Substitutions in a minibinder against ParM

The target was the plasmid segregation actin-type ATPase ParM from Agathobacter rectalis.

Target sequence: MAVFPQCYAAVVDKIPAMAKKTLIVDIGSWTIDIMPVINKSPDESECVTIPKGLITCMRSINEQCVRQLNGEVDESEIQNIMRYGRSDIDDEYFAIIKAEIEDFVDKGYNSIREFGYNLKTTPIVFVGGGAVVMKNFGSHDAKNISYNLDVKANARGYEQLATMGLKSARRLS

Starting binder sequence: SDAARALFRLFREAYNKFAEATGGPPPLILFFNNYSFTAVAVDEKRRELYIADLEIDPDTGKLSESRHVYPLS

Here is the predicted structure of the unmutated complex.
Amino acid sequence: MAVFPQCYAAVVDKIPAMAKKTLIVDIGSWTIDIMPVINKSPDESECVTIPKGLITCMRSINEQCVRQLNGEVDESEIQNIMRYGRSDIDDEYFAIIKAEIEDFVDKGYNSIREFGYNLKTTPIVFVGGGAVVMKNFGSHDAKNISYNLDVKANARGYEQLATMGLKSARRLS
Amino acid sequence: SDAARALFRLFREAYNKFAEATGGPPPLILFFNNYSFTAVAVDEKRRELYIADLEIDPDTGKLSESRHVYPLS
């Protein structure tokens, strides 16, 4: 039985093309996971999990909309703004939502810096459901940063790794 | 760590219940972080991929589980 960091499945196809050092940053529902890949191998001892994710951001958005405008916005509309970067909703609501999303993005960048990585020089791949959020609302425009927006990347990685695991188990048995 | 080992044991138990209920195979691969586990298994005869997720809300500690069966591509 093999054990991997959570975000490894999303990038298993991309590893052969990675630079000598690449940082995988998984923006998930509950957590942001940072996984260094060194010489095409995950550095498991240096993986970091930050207990903040898209759900944390959505909770903050709702709190601010209630506090500032005494109103709520449907979760589905917030998700739509995250996915597309724009909306037809009331301008005051949109401004609050955008500001909270930008704050979440900035906190993500700051976490990467706090763990010792330079956002301008380190190859970074954003993955997970929140990769599109980093793309749409990110303030860093850098050639070293890329985004995997494929929503099926995890499922495809799981199948690929499980298939390889079966072949290895048959050879040992 | 002791906390990670306790979560790993809890997750194995949850997957075993899922496998028992579906007639599924034992897990081949685990993925985890401090707040989530994913077990992946394959049934070669049925050509099916079994995926079980256990996630912990970092703020409340509440557990959530999901289970999926997909055909192999």

All structures were computed rather than measured, as was every verdict on whether a change raised, lowered or preserved binding.

The first mutant carried Y70Q, in the binder's fourth strand, where Tyr70 had no steady target contact. The substitution made for a better predicted binder and became the template. Gln70 rested against the target's helical Ala155 and hydrogen-bonded to its backbone, probably because a flexible amide could reach a partner that the rigid ring could not.

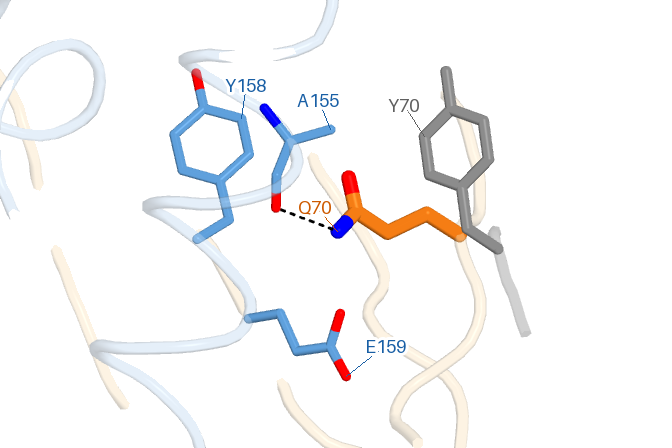
Y70Q near target Ala155, Tyr158 and Glu159, with the old side chain gray, the new one orange and target residues blue. Throughout, dashed lines are the polar contacts of just the one model drawn; the text follows the consensus of the predictions, so the two can differ.

F31R and L72Q came next. Binder Phe31, in the first strand, had packed against target Phe4, Pro5, Gln6, Ala9, Tyr158 and Leu161, and loop residue Leu72 against target Glu159. Following these substitutions, the binder was predicted to bind far more weakly, and both were dropped. It could not be placed reliably on the target. Putting a charge into the largely hydrophobic pocket was a plausible cause, though L72Q may have contributed.

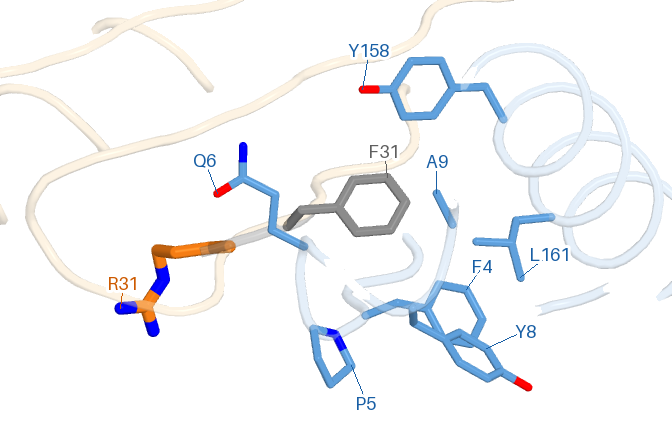
F31R among target Phe4, Ala9, Tyr158 and Leu161.

Another mutant combined L30I, N33L, Y35F and F37Y. Binder Leu30 had paired its backbone with target Ala2 and Phe4, and Asn33 had hydrogen-bonded to target Thr31 and Asp33. Binder Tyr35 had lain against target Thr31, Thr49 and Pro51, while Phe37 grazed target Gln6. When assessed, this variant was predicted to bind far less strongly than the template, which stayed. No dependable bound structure emerged, but leucine's inability to supply Asn33's side-chain hydrogen bonds offered one explanation.

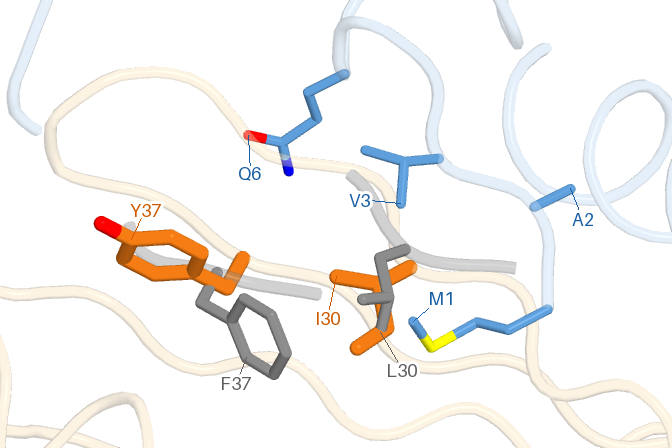
L30I and F37Y with target Met1, Ala2, Val3 and Gln6.

P27L, F31L, F37M and D59E were tried together. Binder Pro27 and Phe37 had only brushed the target, Phe31 had filled its pocket, and Asp59 had formed a salt bridge with target Arg59. The model indicated a stronger interface, and all four were carried forward. Binder Leu27 reached target Gly165 and Leu166, and Leu31 retained target Phe4, Gln6, Ala9 and Tyr158. Binder Glu59 kept the bridge and added target Thr56, while Met37 stayed peripheral. The added packing may have helped, but no single substitution could be credited.

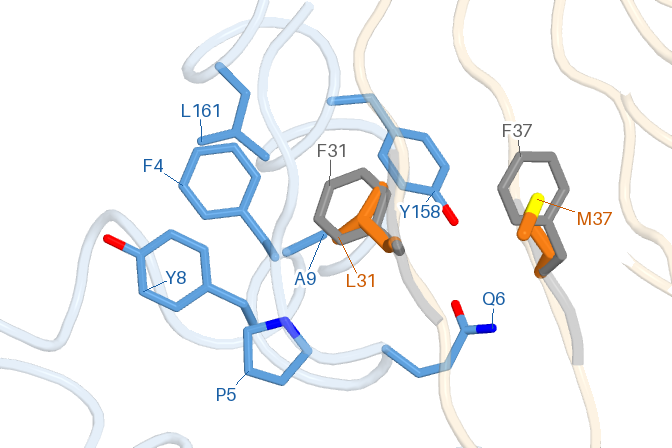
F31L and F37M with target Phe4, Gln6, Ala9 and Tyr158.

L28P altered a first-strand residue that touched target Met1 and paired with the backbone of target Ala2. It made for a worse predicted binder and was discarded. The backbone bond vanished, and binder Leu27 and Val42 lost target Leu166. Proline lacks a backbone NH, so it probably disrupted the strand pairing.

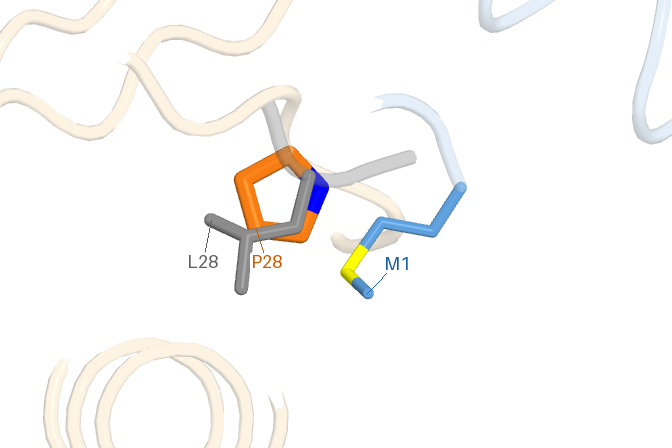
L28P beside target Met1.

L31Y and F32Y changed the binder's pocket residue and its neighbor, which had touched target Val3 and paired with target Phe4 and Gln6. Afterward, predicted binding was about as strong as before, and the template stood. Binder Tyr31 added target Leu161, and Tyr32 added packing on target Phe4. The pocket evidently had room for a ring, without any clear benefit.

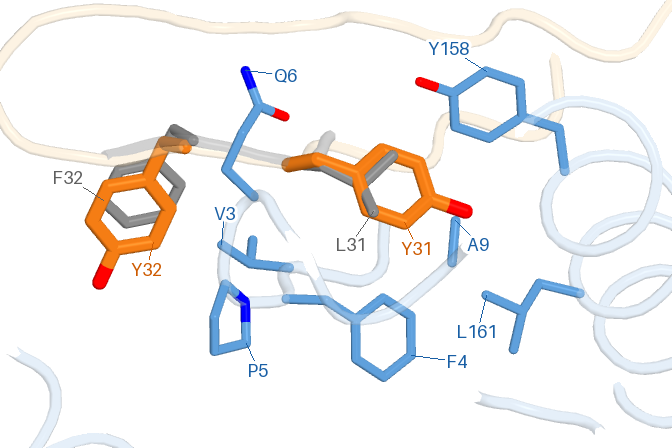
L31Y and F32Y with target Val3, Phe4, Tyr158 and Leu161.

N33S and V40F replaced the binder's hydrogen-bonding asparagine and a second-strand valine lying on target Tyr158. This variant was predicted to bind far less strongly than the template and was set aside. Ser33 lost the bonds to target Thr31 and Asp33. Phe40 gained target Ala162, while binder Ile29 lost it and Leu31 lost target Ala9. Serine may have been too short, phenylalanine too bulky, or both.

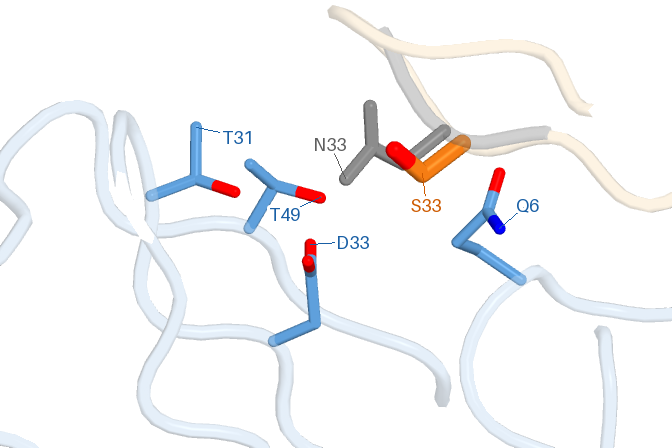
N33S near target Gln6, Thr31, Asp33 and Thr49.

L30Y, F32L, E44I and R47W followed. Binder Leu30 and Phe32 had paired with the target strand, Glu44 had touched target Leu166 and formed a salt bridge with target Arg170, and Arg47 had skimmed the same leucine. The modelled interface weakened, so none was kept. Strand pairing survived and Trp47 packed on target Leu166, but Ile44 made no lasting contact, making the missing salt bridge a reasonable suspect.

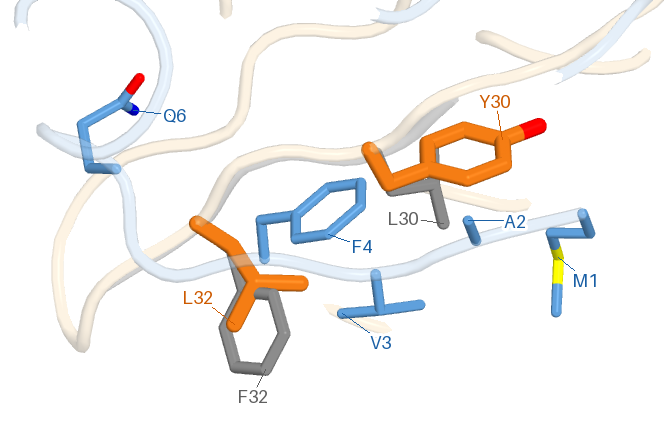
L30Y and F32L along target Met1, Ala2, Val3, Phe4 and Gln6.

F32Y was then paired with E55L. Binder Phe32 had lain on target Val3, and third-strand Glu55 had packed against and hydrogen-bonded to target Trp30. The pair made for an essentially unchanged binder in the prediction and was not adopted. Tyr32 preserved the old contacts and Leu55 kept only the packing, suggesting that the hydrogen bond mattered little.

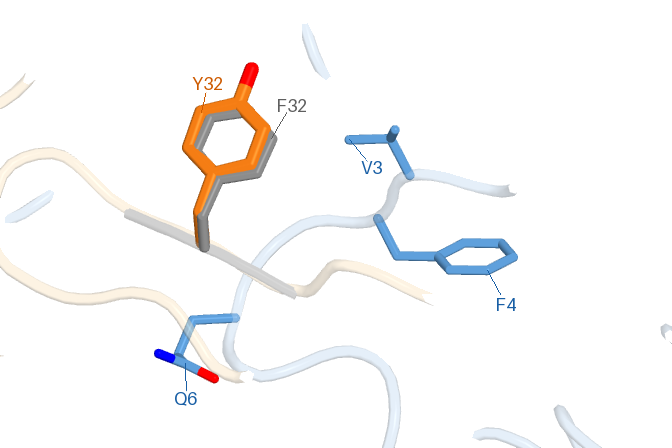
F32Y beside target Val3, Phe4 and Gln6.

The next mutant held L49F, E59D, L72I and S73P. Binder Leu49 had touched target Tyr158, Glu159 and Ala162, and Glu59 target Thr56 and Arg59. Binder Leu72 had packed on target Glu159, to which Ser73 hydrogen-bonded. Following these substitutions, predicted binding was far weaker, and the template was retained. Asp59 kept its salt bridge, but Phe49 lost target Tyr158, Ile72 disengaged and Pro73 lost the hydrogen bond. Bulkier or stiffer residues perhaps fitted poorly against this target helix.

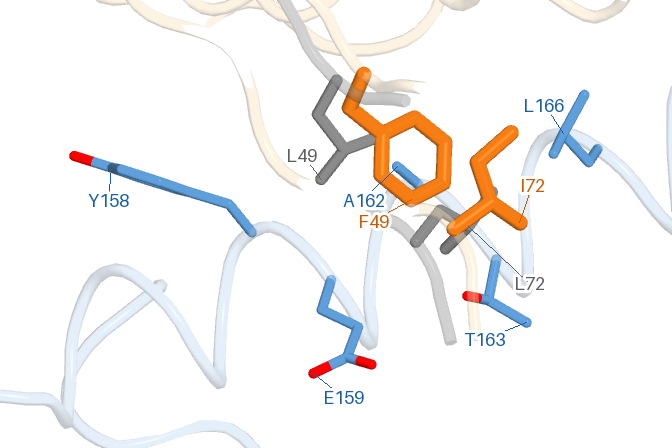
L49F and L72I near target Tyr158, Glu159 and Ala162.

V42Y and P58L changed a second-strand valine touching target Ala162 and Leu166 and a loop proline touching target Trp30 and Pro51. The variant was computed to bind less strongly than the template and was dropped. Leu58 kept both partners, whereas Tyr42 lost target Ala162 and binder Leu27 left the helix. The ring may have crowded that surface, or the loop may have missed proline's rigidity.

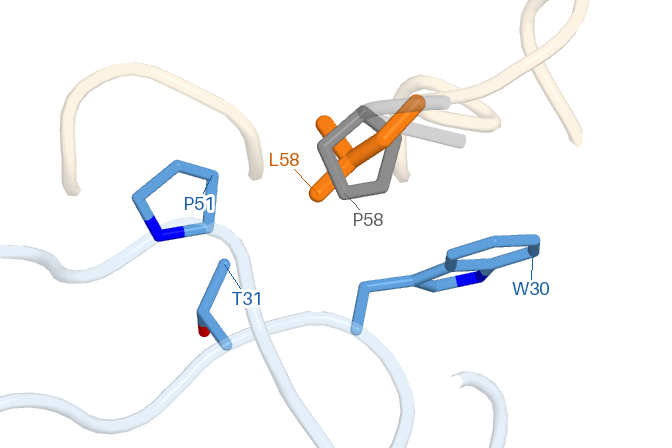
P58L with target Trp30, Thr31 and Pro51.

A6R, L30V, F32M and I51V were combined. The binder's helical Ala6 had no steady contact, Leu30 and Phe32 had both touched target Val3, and Ile51 had touched target Tyr158. The model left the interface about as strong, and the template remained. Arg6 stayed clear of the target, Val30 lost target Val3, and Met32 and Val51 kept their partners. Intact backbone pairing probably explained the tolerance.

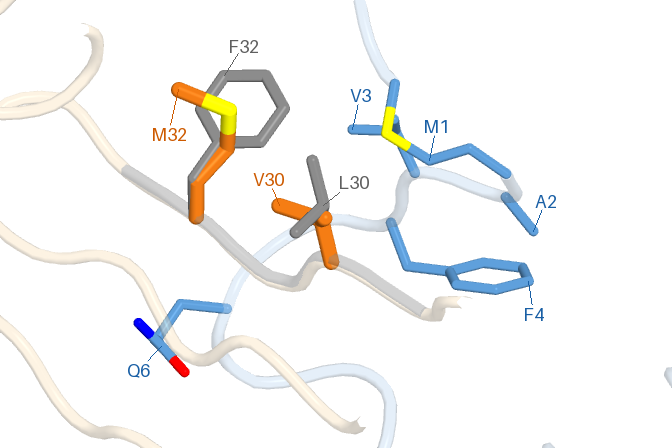
L30V and F32M along target Met1, Ala2, Val3, Phe4 and Gln6.

L31V and I51T shortened two binder residues that packed on target Tyr158. They made for a much worse predicted binder and were discarded. Thr51 still touched the ring, but Val31 lost its pocket packing and bonded to the backbone of target Phe4. Binder Leu27 replaced Leu28 as the partner of target Ala2. The strand appeared to have slipped out of register, perhaps because valine could not fill the pocket.

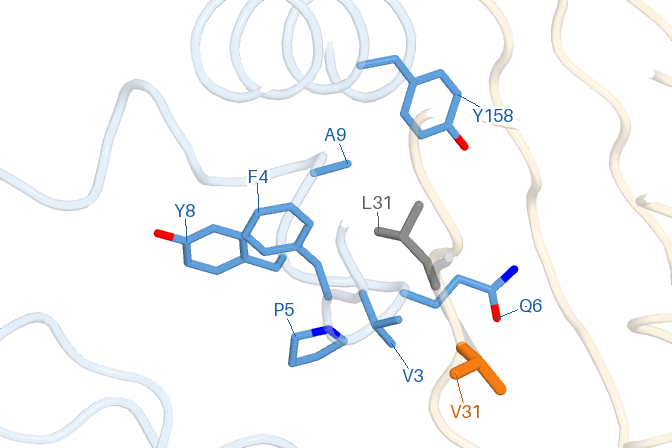
L31V among target Phe4, Gln6, Ala9 and Tyr158.

R12A accompanied F32M in another mutant. Arg12, in the binder's helix, had no steady contact, while Phe32 had rested on target Val3. Following the pair, the binder was predicted to bind more strongly and became the template. Ala12 packed on target Met1, Met32 kept the backbone bonds, and binder Leu28 took over target Leu166 from Leu27. Removing the long, charged arginine may have let Met1 settle closer, although neither substitution was tested alone.

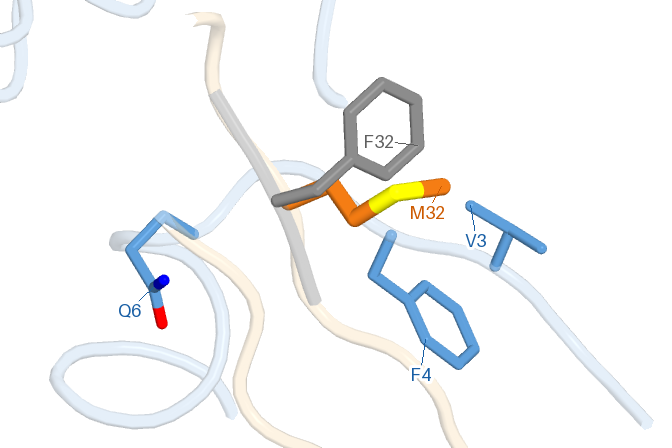
F32M beside target Val3, Phe4 and Gln6.

S73A changed the binder's terminal serine, which had hydrogen-bonded to target Glu159 through both backbone and side chain. The variant was predicted to bind about as strongly as the template, which was kept. Ala73 retained the backbone bond, so the hydroxyl seemed dispensable.

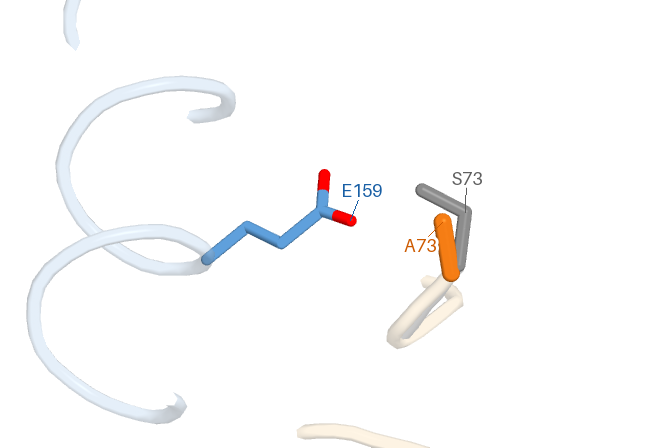
S73A beside target Glu159.

L27M and L28I replaced binder leucines touching target Met1 and Leu166, respectively. The modelled interface held at about the same strength, and neither was adopted. Met27 only grazed target Met1, while Ile28 added target Ala162 and Gly165. Unlike proline, isoleucine preserved the backbone bond to target Ala2, which likely explained why it was tolerated.

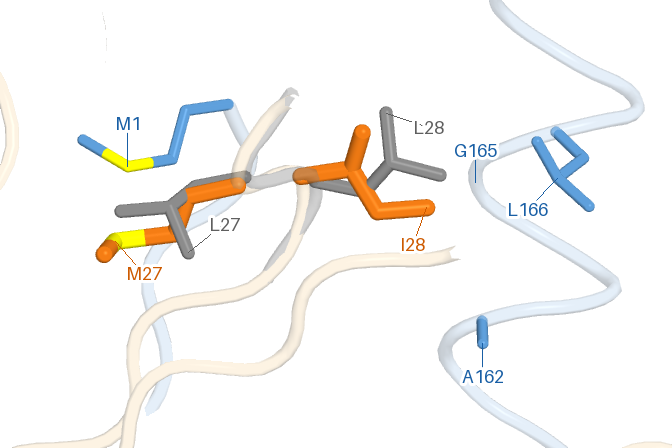
L27M and L28I with target Met1, Ala162, Gly165 and Leu166.

N34R, L49A and E59N were made together. Binder Asn34 had brushed target Thr49, Leu49 had packed on target Tyr158, Glu159 and Ala162, and Glu59 had formed the salt bridge with target Arg59. The set made for a better predicted binder and became the template. Arg34 stayed marginal, Ala49 lost its contacts and Asn59 gave up the bridge. Binder Leu72 gained target Ala162, perhaps using the vacated space, but the contacts did not really explain the improvement.

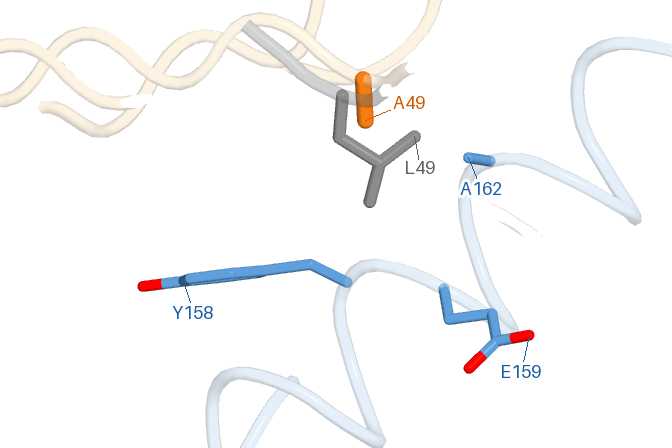
L49A near target Tyr158, Glu159 and Ala162.

That mutant was the best overall, predicted to bind far better than the starting design through a confidently modelled interface. It carried R12A, P27L, F31L, F32M, N34R, F37M, L49A, D59N and Y70Q.

Final binder sequence: SDAARALFRLFAEAYNKFAEATGGPPLLILLMNRYSMTAVAVDEKRREAYIADLEIDPNTGKLSESRHVQPLS

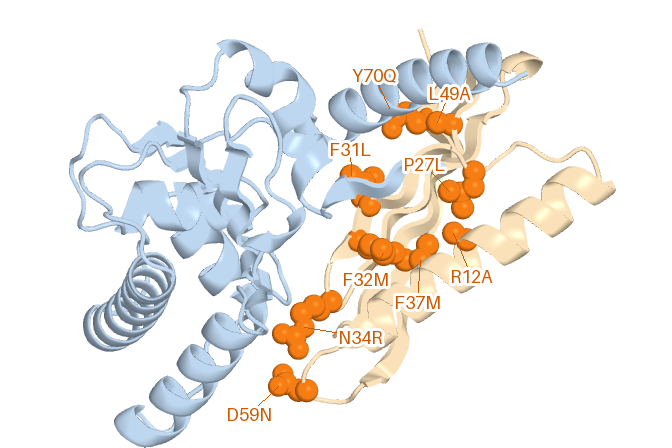
The final complex, with the target pale blue, the binder pale orange and side chains that differ from the start shown as orange spheres.

The predictions favored a binder strand whose residues 28, 30 and 32 paired with the backbone of target Ala2, Phe4 and Gln6. Several hydrophobic side chains were tolerated there, but proline at 28 was not. Binder position 31 suited leucine or an aromatic ring in the pocket between target Phe4 and Tyr158, and position 33 suited asparagine, bonding to target Asp33. Along the target helix, the predictions favored Gln70 at target Ala155, modest hydrophobic residues at binder positions 42, 51 and 72, and Glu44 opposite target Arg170. Alanine suited binder positions 12 and 49, while the salt bridge to target Arg59 appeared optional. Arginine or valine at binder position 31, replacement of Asn33, and rings at 40, 42 or 49 looked best avoided, although each was tested only alongside other substitutions.